# Fitting a helical minibinder to a DUF1579 protein

A binder at this site faces a mixed chemical problem. The target, a DUF1579 domain-containing protein from Salinibacterium hongtaonis, offers β-strands bearing aliphatic and aromatic side chains alongside many acidic groups and an arginine. Covering the nonpolar surface displaces water, but any charged group covered with it needs a new partner.

Target sequence: METNASRTLARLAGTWETTGVLVADDGETEAWRGRDIYEFLPGGLHLAHRVDVVISGERRQSLEILTPSPQPDGGILQTSYEQDGSIEHSNGVVDSRGRYAIDAGDARAILAFTGPTTMSARWELRCAAGTWREWMRVTFRRIDASR

Starting minibinder: DDLKEEAQELMEKIEKLIKEKEKKDKKKKDDDDDDDDDDDDLKKLIRLRRRLSRFFMLYYFYKYYNGSGGGFSDSTLRFLRDLLQDIKEDVQAI

The predicted pose of the binder on its target:
């Protein structure tokens, strides 16, 4: 029996066409597009996640490695290799419905699978008063045929 | 982080200036659309606040979606700093 974390990584694996909408506090929006690519490393345990998008006319890329906790209820360890040379760690939680929640301090997200070939994410930012404001919506459509 | 702190200070300054201009407009005249530099300054400040809000959207995108809360590459930092500097210069011109 696979864990919720390992099942979530298996569902993420593949190439996704990504569309995002940034939302300013005054309601103005800015759209961006790109790809999110998830590939298992040799051994089938760690999942490499690359972002390759264009926003405001600039191509942006990033890499993180997702590692499932061996504990049945543990979650996913995210290891990000930042462009300043630092290595950052964070943890995500997977609920019983397969939603993936990330807490990155001043930002947080929840990702949900919305269909066999679709998923979406909602990102929030912490405000000065300790409340949370929606800052970005992201939708993903699978574009690879492999399973 | 210095960049975020600098932008936050600029937002506080813009908000303070907006409040001051709104107080002056209420005291002087209420029908002045296009013939007073103070009214034009208020409109400029409101647009600058919007530009700074967009700066924050891009800052957080590069920090948290294109990263995980770490530092920026030199090119990203320069891009964000140029955006912020343009806003600062336009505020100073008011």
């Amino acid at each position: 029996m696979e864990t919720n974390a390992s099942r979530t990584l298996a569902r993420l694996a593949g190439t996704w066409e990504t569309t995002g909408v940034l939302v300013a506090d005054d309601g103005e929006t800015e759209a961006w597009r790109g790809r999110d690519i998830y590939e298992f490393l040799p051994g089938g345990l760690h999942l490499a996640h690359r972002v390759d998008v264009v926003i405001s006319g600039e191509r942006r890329q990033s890499l993180e490695i997702l590692t499932p906790s061996p504990q049945p209820d543990g979650g996913i360890l995210q290891t990000s290799y930042e462009q300043d040379g630092s290595i950052e760690h964070s943890n995500g939680v997977v609920d019983s419905r397969g939603r993936y929640a990330i807490d990155a301090g001043d930002a947080r997200a929840i990702l949900a699978f919305t269909g066999p070939t679709t998923m979406s994410a909602r990102w929030e930012l912490r405000c000065a008063a300790g409340t949370w404001r929606e800052w970005m919506r992201v939708t993903f459509r699978r574009i690879d045929a492999s399973r | 982080d210095d960049l975020k702190e600098e932008a936050q200070e600029l937002m506080e300054k813009i908000e303070k200036l907006i409040k001051e201009k709104e107080k002056k407009d209420k005291k002087k005249k209420d029908d002045d659309d296009d013939d007073d530099d103070d009214d034009d300054d208020l409109k400029k400040l409101i647009r600058l606040r919007r530009r700074l809000s967009r700066f924050f959207m891009l800052y957080y995108f590069y920090k948290y979606y294109n990263g995980s809360g770490g530092g920026f590459s030199d090119s990203t930092l320069r891009f964000l700093r140029d955006l912020l500097q343009d806003i600062k210069e336009d505020v100073q011109a008011i």

All structures and binding outcomes here were computed, and none was measured. Each mutant was compared with the parent, meaning the best design up to that point. Replacements always refer to the binder.

## 1. M57F

M57, on the binder's second helix, lay against target L22, V23 and A24. Replacing it with phenylalanine was predicted to be severely damaging, and the parent was kept.

The ring reached target R133 and W135 but left L22, as did binder F61. A rigid ring probably could not follow the strand as flexible methionine had, and so disturbed its neighbours.

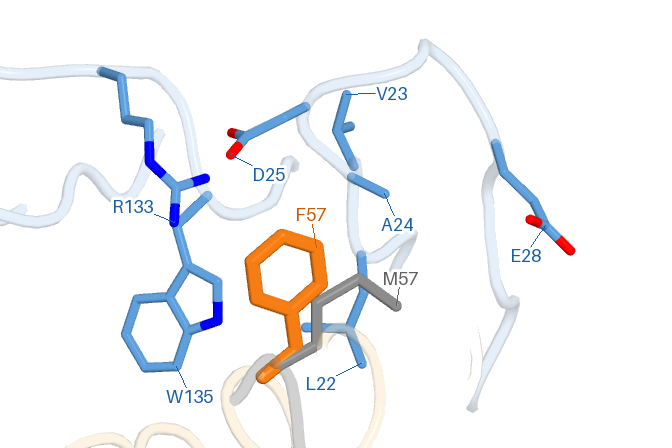
M57F near target L22, V23, A24, R133 and W135, with the old side chain gray, the new one orange and target residues blue. Here and below, any dashes link polar atoms that lie close in one sampled model; some don't hold up in repeat predictions, and the text doesn't count them.

## 2. Y60H, Y65V and F72T

On the second helix, Y60 touched target L125 and W135, while Y65 nestled among target W32, V51, W123 and M136 and hydrogen-bonded to D36. Loop residue F72 grazed target D84. The prediction for this mutant was damaging, so it was dropped.

H60 kept the same partners, and T72 had no lasting contact. V65 touched target W123, W135 and M136 but lost W32, V51 and D36. That shortened reach is a plausible cause, though the replacements were not separated.

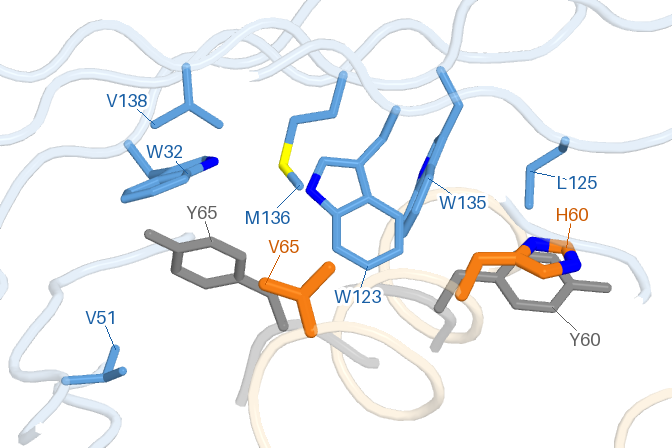
Y65V and Y60H with target W32, V51, W123, L125, W135 and M136.

## 3. S68K

Loop residue S68 hydrogen-bonded to target E82 through both side chain and backbone. Lysine was predicted to be tolerated, with no clear gain, and the parent stayed.

K68 retained the backbone bond, touched target S80 and formed a salt bridge with E64. The new ion pair may merely have offset the lost hydroxyl bond.

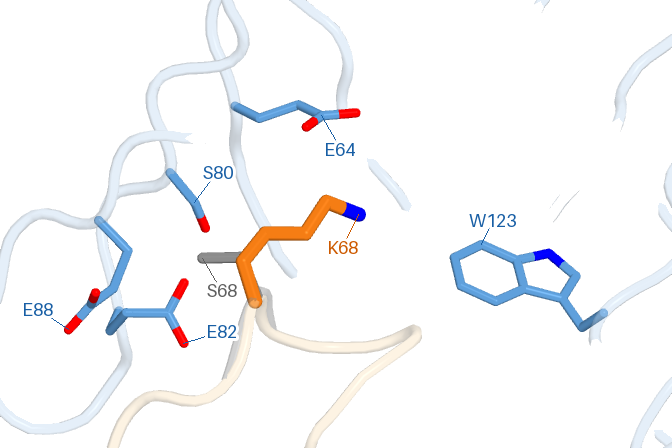
S68K beside target E64, S80 and E82.

## 4. M57Y and L58N

M57 covered target L22 through A24, and its neighbour L58 leaned on target I55. Together, the replacements were predicted to be damaging and were discarded.

Y57 hydrogen-bonded to the target backbone at A24 and E28, but N58 only brushed target S56 and R60. Binder F61 lost target L22, and binder Y62 lost I55. The added polar bonds apparently did not repay the lost nonpolar contact.

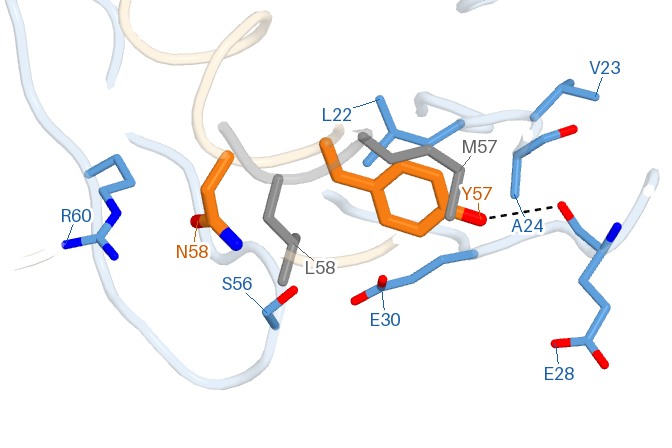
M57Y and L58N near target L22, A24, E28, E30, S56 and R60.

## 5. K4G and L58W

K4, on the first helix, formed a salt bridge with target D106, while L58 touched target I55. This pair proved damaging in the prediction and was not retained.

W58 kept I55, reached target S56 and hydrogen-bonded to E30, whereas G4 had no stable partner. Glycine removes the charge and tends to destabilize helices, so the fault need not lie with tryptophan.

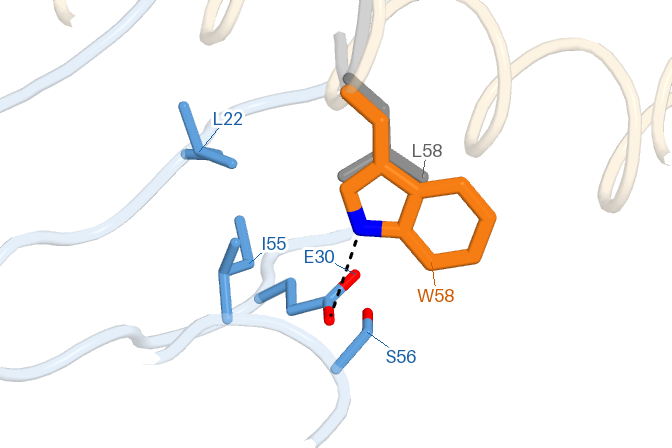
L58W with target E30, I55 and S56.

## 6. Y65W and T76D

Y65 joined its ring contacts to a hydrogen bond with target D36. T76, on the third helix, touched and hydrogen-bonded to target R60. The mutant was predicted to be damaging, leaving the parent in place.

D76 formed a salt bridge with R60, but W65 kept only target W32 and M136. The wider ring probably could not sit where tyrosine had, and it lacked the hydroxyl that reached D36.

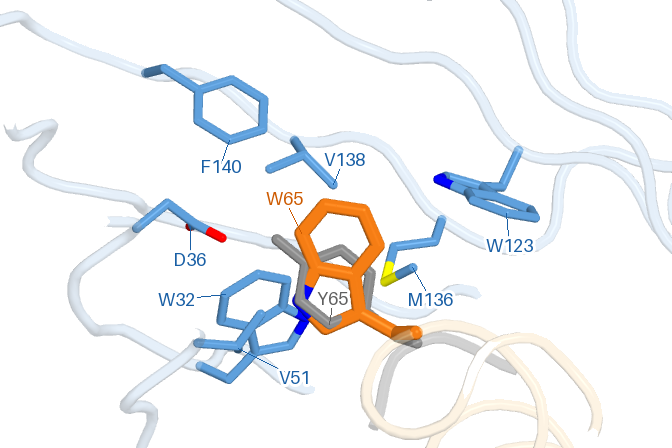
Y65W among target W32, D36, V51, W123 and M136.

## 7. M57L, F61V and N66D

M57 lay along target L22 through A24, and F61 sat centrally among target L22, W32, V53, I55 and M136. N66 hydrogen-bonded to target R60 and the Q61 backbone. Severe damage was predicted, and the mutant was set aside.

No reliable binding arrangement emerged, so its contacts are unknown. Valine may have left the central hydrophobic patch underfilled, although either accompanying replacement could have contributed.

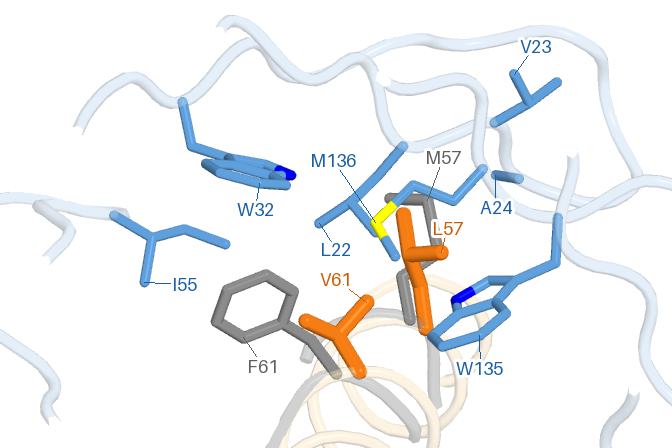
F61V and M57L, superimposed on the parent's pose, near target L22, W32, I55 and M136.

## 8. N66I

Besides its hydrogen bonds, N66 rested against target R60 at the end of the second helix. Isoleucine here was predicted to be advantageous, and this mutant became the parent.

I66 stayed against R60, and its backbone hydrogen-bonded to target S62. Arginine has a hydrocarbon stem, which may suit a nonpolar neighbour, while asparagine's bonds may scarcely have repaid the cost of shedding water.

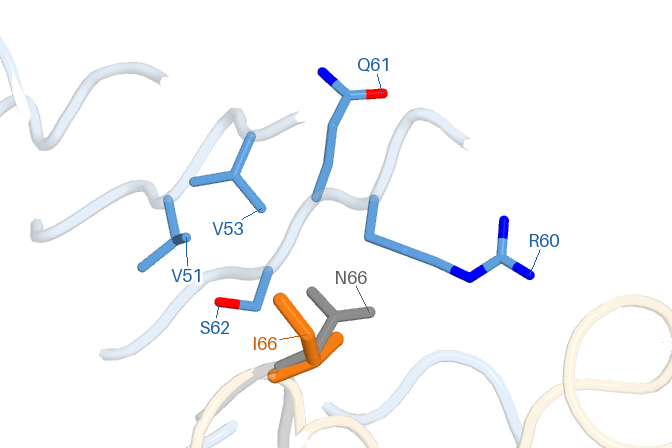
N66I beside target R60, Q61 and S62.

## 9. G67S and G71P

Both loop glycines made only glancing contact, G67 with target E82 and G71 with E82 and D84. The replacements were predicted to be tolerated, without improvement, and were not carried forward.

Both new residues remained peripheral, and the backbone bonds from binder I66 to target S62 and binder S68 to target E82 disappeared. The contacts do not explain why those losses mattered so little.

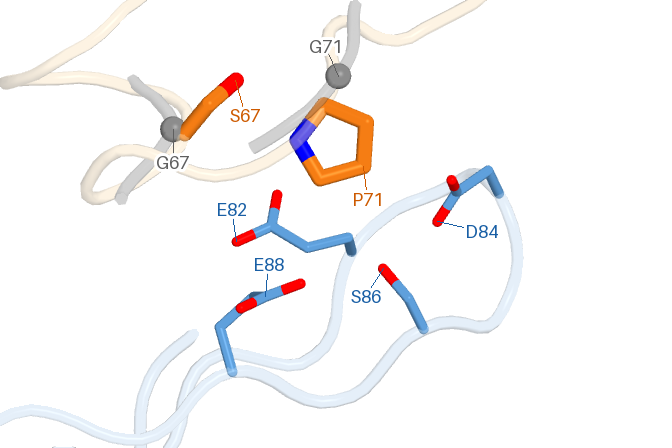
G71P and G67S near target E82, D84, S86 and E88.

## 10. L58R, F61D and F79L

L58 touched target I55, F61 occupied the central hydrophobic patch, and F79 on the third helix skimmed target E58 and R60. This combination was predicted to be severely damaging and was rejected.

The complex could not be modelled with confidence. Burying aspartate among nonpolar side chains is costly, making F61D the likeliest, though unproven, cause.

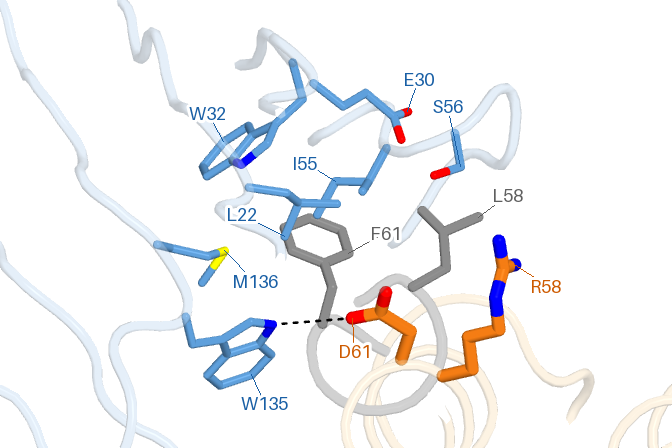
F61D and L58R with target L22, E30, W32, I55 and M136.

## 11. G67S

G67 lay just within reach of target E82. Serine alone was tolerated in the prediction, which left the parent unchanged.

S67 hydrogen-bonded to E82. A bond at the edge of an interface competes with water, which may be why it brought no clear benefit.

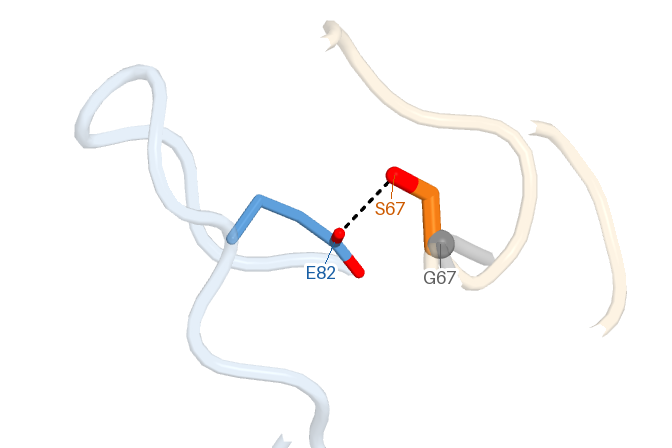
G67S next to target E82.

## 12. R54K, F61Y and Y65I

R54, on the second helix, formed a salt bridge with target E30 and a hydrogen bond with S56. F61 and Y65 both touched target W32 and M136, with Y65 also bonding to D36. The predicted effect was damaging, and none of the replacements was kept.

K54 made only faint contact with E30. Y61 retained phenylalanine's partners, but I65, like valine earlier, lost target W32, V51 and D36. The losses at binder positions 54 and 65 could each have contributed.

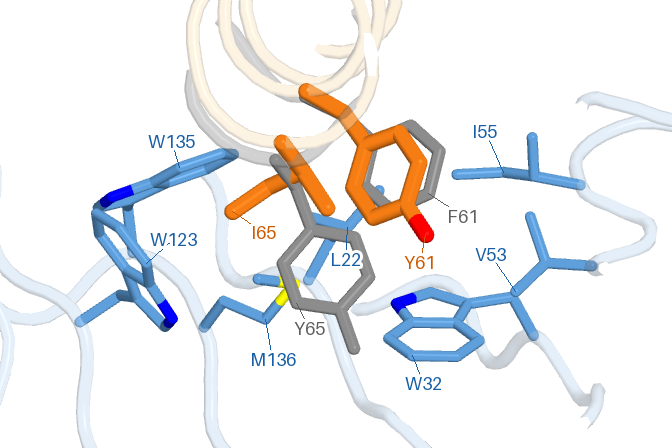
F61Y and Y65I among target L22, W32, V53, I55, W123 and M136.

## 13. F61W

F61 was surrounded by target L22, W32, V53, I55 and M136. Enlarging it to tryptophan was predicted to be damaging, so phenylalanine remained.

W61 kept all those partners and added target R60, but binder Y62 lost target I55. The larger ring probably crowded a space already well filled.

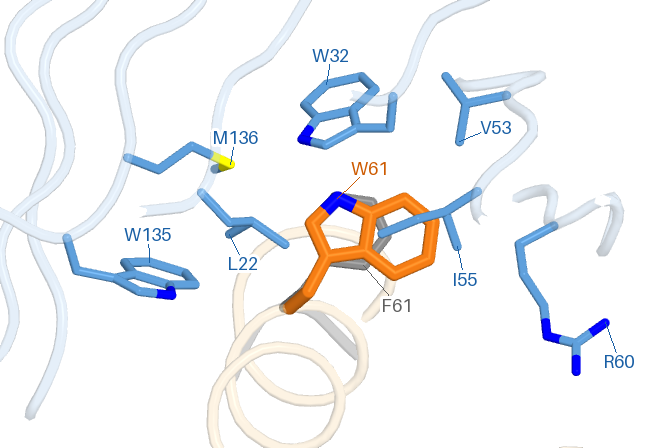
F61W with target L22, W32, V53, I55, R60 and M136.

## 14. L58Y, S68G and S75E

L58 rested on target I55. In this parent, S68 hydrogen-bonded to target S80 and, through its backbone, to E82, while S75 on the third helix had no persistent partner. The prediction was advantageous, and all three replacements entered the new parent.

Y58 kept I55 and hydrogen-bonded to target E30 and S56, and G68 preserved the backbone bond. E75 formed a salt bridge with target R60, despite lying near the like-charged E58. Tyrosine plausibly suited this boundary between nonpolar and polar surface, but its share of the gain was not isolated.

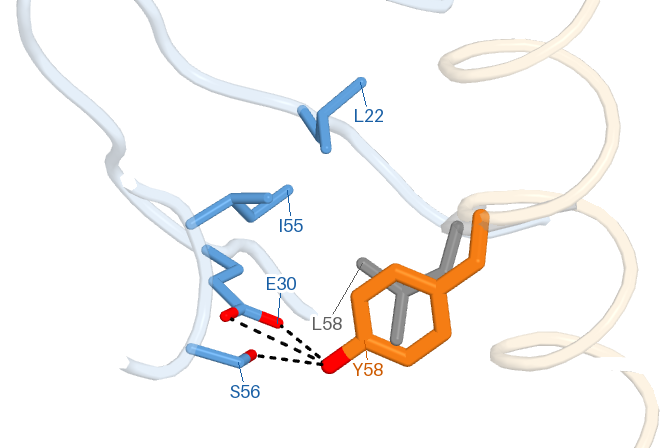
L58Y beside target E30, I55 and S56.

## 15. Y62F and T76S

Y62, on the second helix, lay against target I55 and R60, and both it and T76 hydrogen-bonded to R60. Trimming the two side chains was predicted to be advantageous, and both replacements were kept.

F62 still touched I55 and R60, and S76 retained the hydrogen bond. Binder F61 regained target V53, lost in the previous step. Binder E75 moved away from target E58 and traded its salt bridge for a backbone bond to R60, while binder Y58 lost its bond to target S56. Closer nonpolar contact and less repulsion may explain the gain.

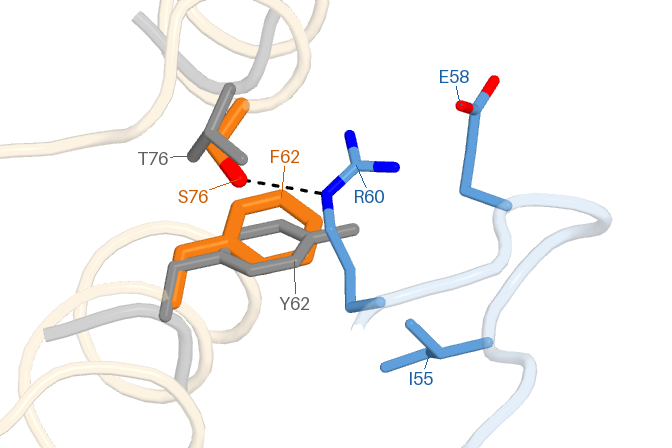
Y62F and T76S near target I55, E58 and R60.

## What this target wants from a binder

The best design carried L58Y, Y62F, N66I, S68G, S75E and T76S. It was predicted to bind far better than the start, with a confidently modelled interface.

Final sequence: DDLKEEAQELMEKIEKLIKEKEKKDKKKKDDDDDDDDDDDDLKKLIRLRRRLSRFFMYYYFFKYYIGGGGGFSDESLRFLRDLLQDIKEDVQAI

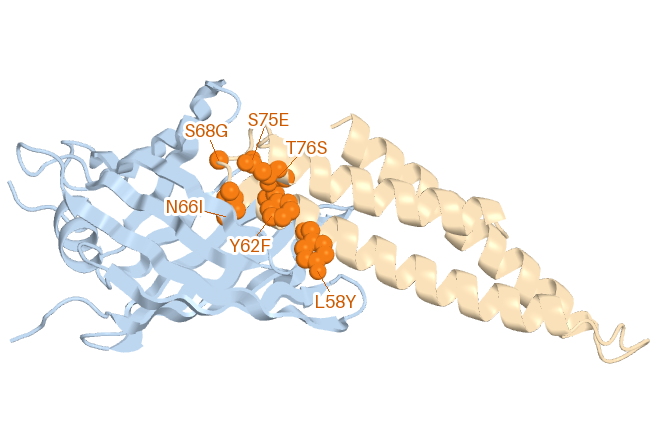
The final complex, with the target pale blue, the binder pale orange and side chains that differ from the start as orange spheres.

The predictions favor letting the second helix carry the interface. They favor flexible methionine at binder position 57 along target L22 through A24, phenylalanine at 61 in the central patch, and tyrosine at 65 reaching target D36. Binder Y60 and Y64 extend the cover to target W135 and A107, respectively.

Around that core, they favor isoleucine at binder position 66 against target R60. Tyrosine at 58, phenylalanine at 62 and serine at 76 were favored in combinations. The salt bridges from binder K4 to target D106 and binder R54 to target E30 seem worth keeping, though neither was tested alone.

The clearest things to avoid are phenylalanine at binder position 57 and tryptophan at 61. Mutants with a small or charged residue at 61, or without tyrosine at 65, also fared worse, always alongside other replacements. Extra polar contacts from the loop at 67 and 68 brought no predicted gain.